The target is a HigA family addiction module antidote protein from Betaproteobacteria, or possibly one domain of it: MGRGVSAAVPVRARAAGPGRPRARREPVHPGYFLDSRYLKPLKLTQLALAEELGISRRRVNELIRGKRGVSPDTAVRLAAYFRTEPEFWMQLQMAWDVHQAMKALK

The starting binder is a nanobody (VHH) of 117 residues: QVQLAESGGGLVQPGGSLRLSCSASGGTYGIIVMGWYRQAPGKQRELVASIAMRTGKSTNYADSVKGRFTISRDNVEKRVYLEMNNLKPEDTAVYYCNALTVSGEYWGQGTQVTVSS

The two are predicted to dock like this:
């Protein structure tokens, strides 16, 4: 009989080895990541971010709401402001797009 | 690490003015937002004002200080200022400088502002 109980915490000190596949994680939209990991902790409003990036409030809002992806232009602006690599934002977008495409095949 | 040093507090009569200053040192290039919080005796710490450091155009103020307090910054020197005008007894508190980075939040030691007859 199955019962919902806390699973034992596995030992996760291993480096990725060639004989063990890594667990897949469902990606989040880059806009959700931006909001939850940057705007909320930094207490920045969408308007403030738009002003700091030099883009429209609408463009930021659509990104946060998941209605717009991160373009290379937006990725470079985000990277400059938050001191990340531009590729970081593009990789988040790529993961999202691939995930959406895979879902559409099923 | 970011270290914050406040100055400019003191005793002032109602209706008077003070200017607080805060300087940041250490790993300051990662600072995105700076601001001021205050805590009065027996009360919880509250936001007074904050400013996005790069442009200085994005500010936020507590309703209780709008029109009387002005936040500004010097992004080159990594300083933030609070001009406090028309001070009231209700403004009496310890004022703390705050800095937000992507990786952490930092606080100054605080400076006392006392508004009393």
């Amino acid at each position: 009989m199955g019962r919902g109980v806390s699973a034992a915490v596995p030992v996760r000190a291993r480096a990725a080895g060639p004989g063990r596949p890594r667990a897949r994680r469902e990606p989040v939209h880059p806009g959700y990541f931006l909001d939850s990991r940057y705007l909320k902790p930094l207490k920045l409003t969408q308007l403030a971010l738009a002003e700091e990036l030099g883009i429209s409030r609408r463009r930021v809002n659509e990104l946060i709401r998941g209605k717009r992806g991160v373009s290379p232009d937006t990725a470079v602006r985000l990277a400059a402001y938050f001191r990340t690599e531009p590729e970081f934002w593009m990789q988040l977008q790529m993961a999202w797009d691939v995930h959406q495409a895979m879902k559409a095949l099923k | 690490q970011v270290q914050l040093a406040e100055s400019g507090g003191g005793l002032v009569q109602p209706g008077g003015s003070l200017r607080l200053s805060c300087s940041a040192s250490g790993g300051t290039y990662g600072i995105i937002v700076m601001g001021w919080y205050r805590q009065a005796p027996g009360k919880q710490r509250e936001l007074v004002a904050s400013i996005a450091m790069r442009t200085g155009k994005s500010t936020n103020y507590a309703d209780s200080v709008k029109g009387r307090f002005t936040i500004s910054r010097d992004n080159v020197e990594k300083r933030v200022y609070l001009e406090m005008n028309n001070l009231k007894p209700e403004d009496t508190a310890v004022y703390y400088c705050n800095a937000l980075t992507v990786s952490g939040e930092y606080w100054g030691q605080g400076t006392q502002v006392t508004v009393s007859s």

The site comprises target Tyr38, Pro41, Leu42, Ala48, Glu51, Glu52, Tyr81 and Phe82 in helices, and Lys43, Leu44 and Arg83 in loops. Numbering runs sequentially along each chain, following no antibody scheme. All structures and binding effects here are model predictions, and experiments might show otherwise.

Each step mutates the binder and compares it with the reference, the best design so far, which begins as the starting nanobody.

Lys57, in CDR2, only grazes target Glu51. Is the Lys57→His variant a poorer binder than the reference? Yes, it is predicted to be far poorer, and it has no reliable pose. Histidine is shorter and mostly neutral, so lysine's charge may matter beside this acidic patch despite the scant contact.

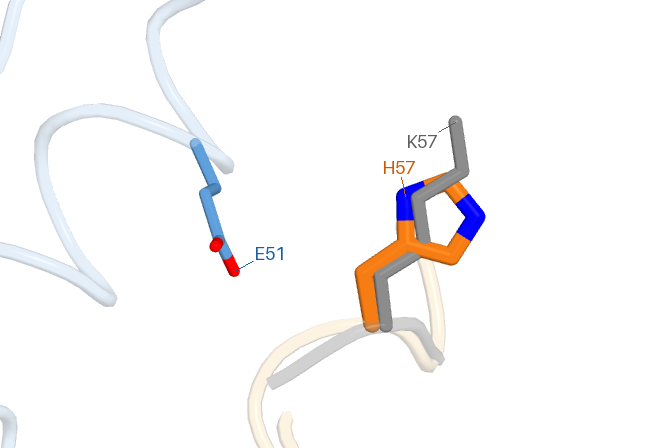
Lys57→His on the earlier pose near target Glu51, with the old side chain gray, the new one orange and target residues blue. Each close-up shows one of several predicted models, with close polar atoms joined by dashes; a bond that most other predictions lack is treated as absent in the text.

Tyr29, in CDR1, lies against target Arg83 and hydrogen-bonds to it through the backbone, while Ser58, in CDR2, touches target Ala48 and bonds to Glu51. If only improvements are worth making, does Tyr29→Phe + Ser58→Val qualify? It doesn't; predicted binding falls sharply. The model cannot place this variant with confidence. Each mutation removes a hydroxyl, and either could be responsible.

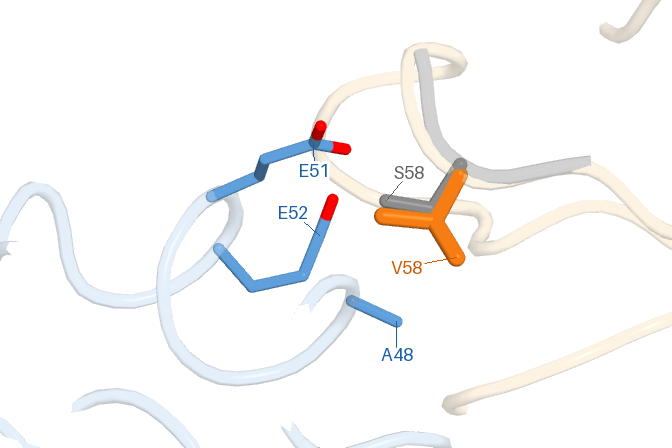
Ser58→Val on the earlier pose, with target Ala48, Glu51 and Glu52.

Thr55, in CDR2, rests on target Glu52 and hydrogen-bonds to it through both backbone and side chain. Does Thr55→His weaken binding? Yes, severely, according to the prediction. No dependable complex forms. A small hydroxyl beside a backbone NH suits a carboxylate, and a bulky ring probably cannot reproduce that arrangement.

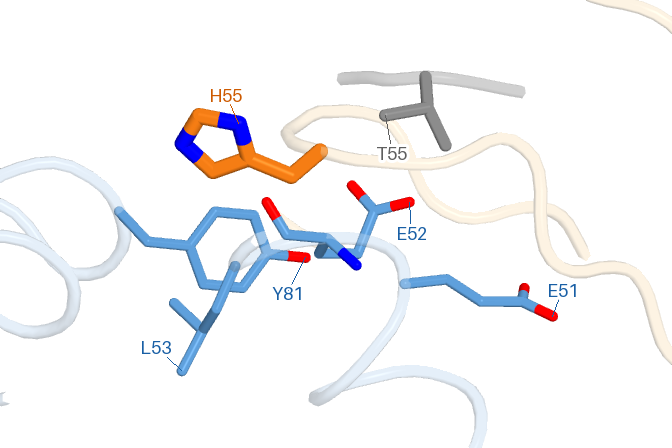
Thr55→His on the earlier pose, with target Glu51, Glu52, Leu53 and Tyr81.

In CDR1, Ile32 sits against target Leu42 and Tyr81, and Val33 against target Leu44. Is Ile32→Glu + Val33→Trp likely to harm binding? Yes, the expected harm is large. The pose becomes uncertain. A charge on this hydrophobic surface could be costly, as could tryptophan's bulk.

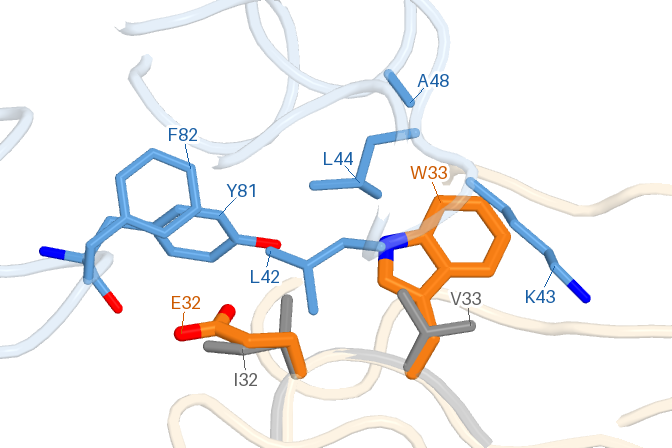
Ile32→Glu + Val33→Trp on the earlier pose, with target Leu42, Lys43, Leu44, Ala48, Tyr81 and Phe82.

Ser58 touches target Ala48 and hydrogen-bonds to Glu51. If we introduce Ser58→Trp, does binding go down? No, predicted binding holds about steady, and the reference stays. Tryptophan gives up the bond but covers target Leu44 as well as Ala48, so added hydrophobic contact may offset the polar loss.

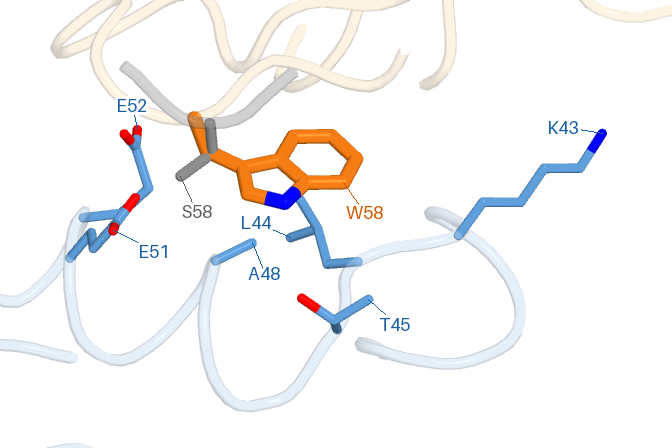
Ser58→Trp with target Lys43, Leu44, Thr45, Ala48, Glu51 and Glu52.

Ile32 contacts target Leu42 and Tyr81. Does the Ile32→Val variant show enhanced affinity? Yes, predicted affinity is enhanced, and this becomes the reference. Valine keeps both partners with one carbon fewer. The contacts alone don't explain the gain, though a smaller nonpolar group may fit more easily.

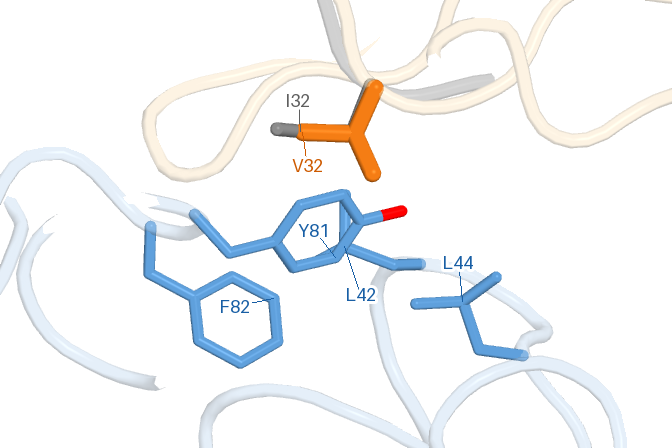
Ile32→Val with target Leu42, Leu44, Tyr81 and Phe82.

Thr55 holds target Glu52, and Val102, in CDR3, nestles against target Tyr38 and Phe82. Is Thr55→Pro + Val102→Tyr a poorer binder than the reference? Yes, much poorer in the model, which finds no convincing placement. Proline lacks both the hydroxyl and the backbone NH, while tyrosine may crowd the target's aromatic rings.

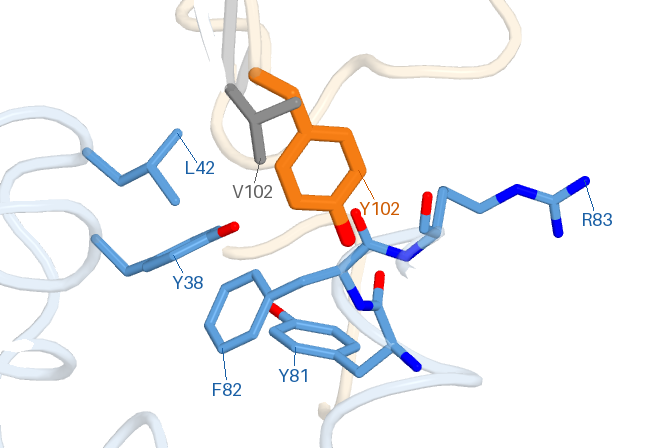
Val102→Tyr on the earlier pose, with target Tyr38, Leu42, Tyr81, Phe82 and Arg83.

Val33 leans on target Leu44, and Met53, in CDR2, brushes target Glu52. On a budget reserved for improvements, does Val33→Lys + Met53→Ser qualify? It doesn't; computed binding drops steeply and the pose is unresolved. Lysine brings charge to a hydrophobic contact near target Lys43, although losing methionine could also unsettle CDR2.

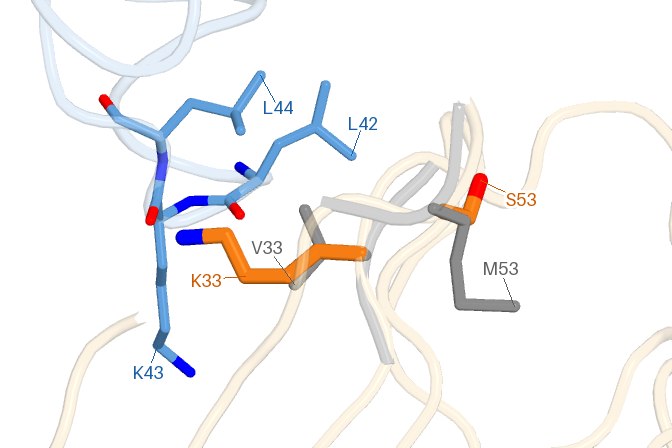
Val33→Lys + Met53→Ser on the earlier pose, with target Leu42, Lys43 and Leu44.

In the current reference, Tyr29 lies on target Arg83 and bonds to it through the side chain, while Val32 meets target Leu42 and Tyr81. Does Tyr29→Phe + Val32→Ile weaken binding? Yes, predicted binding is far weaker, with no trustworthy pose. Isoleucine undoes the earlier gain, but the starting design holds a pose with it, which casts suspicion on phenylalanine.

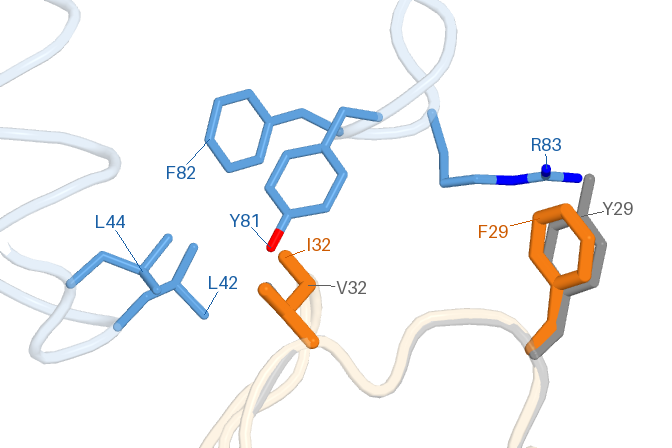
Tyr29→Phe + Val32→Ile on the earlier pose, with target Leu42, Leu44, Tyr81, Phe82 and Arg83.

Thr55 bonds to target Glu52, and Leu100, in CDR3, lies across target Leu42 and Lys43. Is Thr55→Arg + Leu100→Val likely to be harmful? Yes, likely very harmful to predicted binding. The binder's position is left in doubt. Arginine complements glutamate's charge but may be too long for threonine's place, and valine may fall short of leucine's partners.

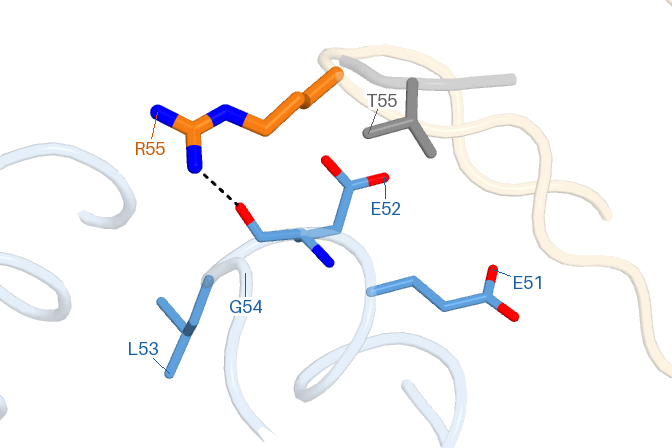
Thr55→Arg with target Glu51, Glu52, Leu53 and Gly54.

The binder's Ala52, in CDR2, abuts the target's Glu52, and Glu105, in CDR3, forms a salt bridge with target Lys43. If we introduce Ala52→Lys + Glu105→Gln, does binding go down? Yes, it is predicted to plunge, and no clear pose emerges. Lysine may not fit alanine's space, and neutral glutamine cannot keep the salt bridge.

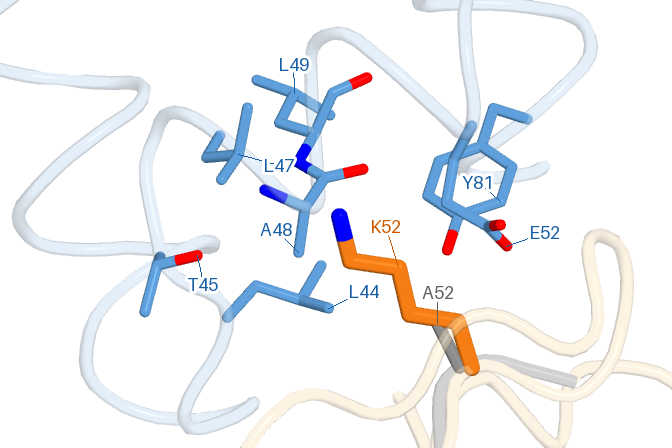
Ala52→Lys on the earlier pose, with target Leu44, Thr45, Leu47, Ala48, Leu49, Glu52 and Tyr81.

Arg54, in CDR2, hydrogen-bonds with target Glu52 and rests on Tyr81, while Leu100 covers target Leu42 and Lys43. Does Arg54→Gly + Leu100→Asn enhance affinity? No, modelled affinity is greatly diminished. The binder adopts a different pose, with Gly54 just skimming target Phe82 and Arg83, and Asn100 against target Arg37 and Pro41. Removing two large side chains probably leaves too little to hold the original orientation.

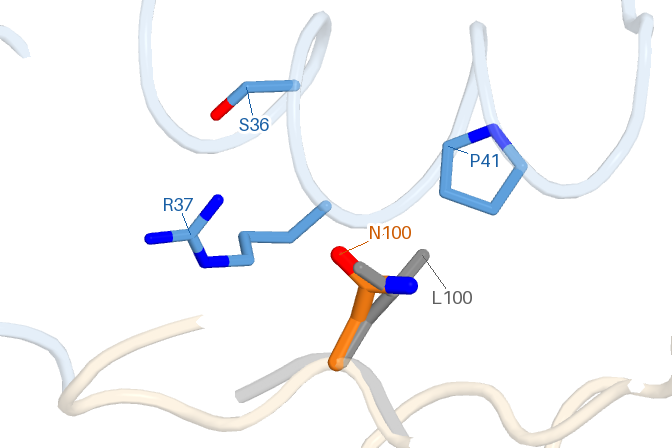
Leu100→Asn with target Ser36, Arg37 and Pro41, the old binder laid onto the new pose.

Tyr29 engages target Arg83, and Leu100 engages target Leu42 and Lys43. Is Tyr29→Phe + Leu100→Met a poorer binder? Yes, far poorer by prediction, without a credible pose. Methionine stays hydrophobic but is more flexible than leucine, and its effect cannot be separated from that of phenylalanine.

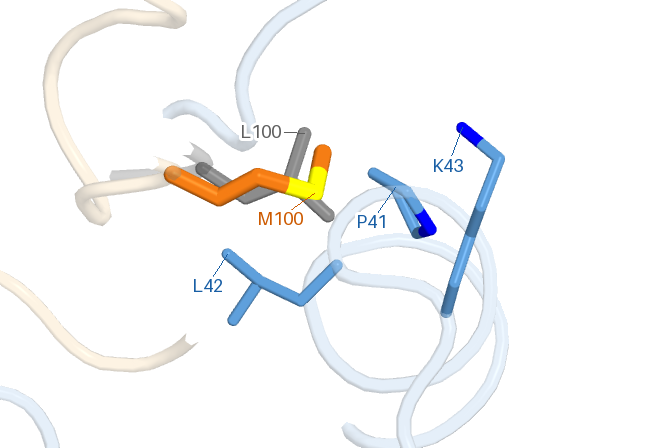
Leu100→Met with target Pro41, Leu42 and Lys43.

Tyr29 both lies on target Arg83 and hydrogen-bonds to it. If we keep only improvements, does Tyr29→Phe alone qualify? It doesn't; predicted binding goes far down. Phenylalanine still lies on Arg83, now bonding through its backbone, while binder Val102 loses touch with target Phe82. These modest changes don't fully explain the drop, but this mutation could account for much of the damage in the pairs containing it.

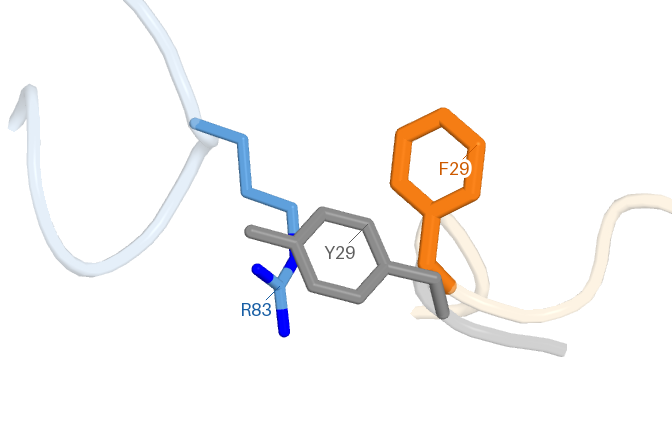
Tyr29→Phe with target Arg83.

Val32 sits on target Leu42 and Tyr81, and in this reference Ser58 touches only target Ala48. Does Val32→Phe + Ser58→Val weaken binding? Yes, the predicted loss is large, and the model settles on no pose. A ring may overfill the space where valine outperforms isoleucine, though the mutation at 58 may contribute too.

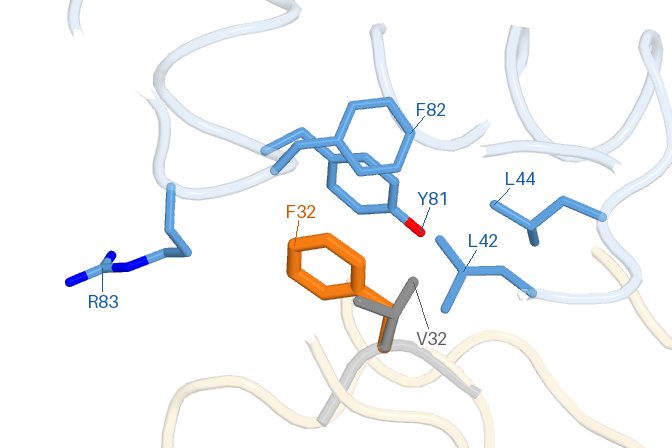
Val32→Phe on the earlier pose, with target Leu42, Leu44, Tyr81, Phe82 and Arg83.

Tyr29 bonds to and lies on target Arg83, and binder Ala52 touches target Glu52. Is Tyr29→Ser + Ala52→Thr likely to be harmful? No, it is predicted to benefit binding, and it becomes the reference. Thr52 keeps the contact with Glu52 and adds a hydrogen bond, although binder Arg54 and Thr55 lose the bonds their backbones make to it. Ser29 hardly reaches Arg83, so tyrosine's bond is dispensable here. Threonine's hydroxyl plausibly helps, but neither mutation is tested alone.

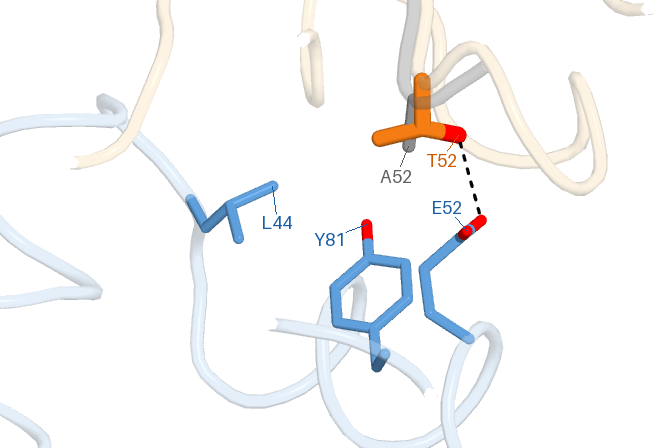
Ala52→Thr with target Leu44, Glu52 and Tyr81.

Val32 contacts target Leu42 and Tyr81, while Arg54 bonds to the backbone of target Glu52 and rests on Tyr81. If we introduce Val32→Pro + Arg54→Lys, does binding go down? No, predicted binding goes up, and both mutations are kept. Pro32 retains valine's partners. Lys54 retains arginine's and also lies against Glu52, to which the backbones of Lys54 and Thr55 bond again. Binder Lys57 now rests on target Glu51, and Ser58 bonds to it. Proline may stiffen CDR1 and lysine may let CDR2 settle closer, but the credit cannot be divided.

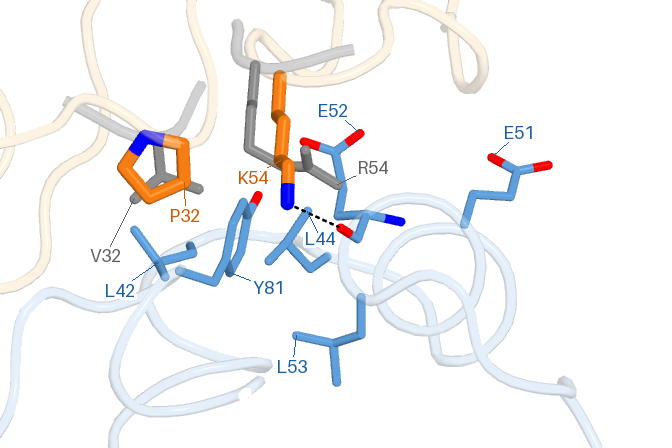
Val32→Pro + Arg54→Lys with target Leu42, Leu44, Glu51, Glu52, Leu53 and Tyr81.

The best design overall carries Tyr29→Ser + Ile32→Pro + Ala52→Thr + Arg54→Lys, has a confidently modelled interface, and is predicted to bind far better than the start: QVQLAESGGGLVQPGGSLRLSCSASGGTSGIPVMGWYRQAPGKQRELVASITMKTGKSTNYADSVKGRFTISRDNVEKRVYLEMNNLKPEDTAVYYCNALTVSGEYWGQGTQVTVSS

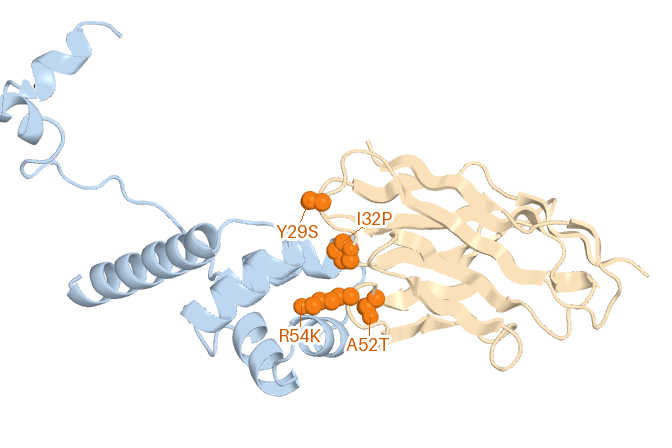
The final complex, with the target pale blue, the binder pale orange and side chains that differ from the start as orange spheres.

The predictions favor a polar CDR2 gathered around target Glu51 and Glu52: threonines at binder positions 52 and 55 for hydrogen bonds, and lysines at 54 and 57 for complementary charge. Serine at 58 bonds to Glu51, though tryptophan does about as well.

On the hydrophobic surface they favor compact nonpolar binder residues: proline or valine at 32 against target Leu42 and Tyr81, valine at 33 against Leu44, leucine at 100 against Leu42 and Lys43, and valine at 102 against Tyr38. The binder's framework Tyr37 adds a hydrogen bond to target Lys43, while its Lys78 remains near target Arg83, a possible repulsion left untested.

The clearest things to avoid are phenylalanine at 29 and histidine at 55 or 57, each predicted to be costly alone. Bulk or charge at 32 and 33, long side chains at 52 and 55, and replacements for Leu100 or Val102 also look unfavorable, though that evidence comes only from paired mutations.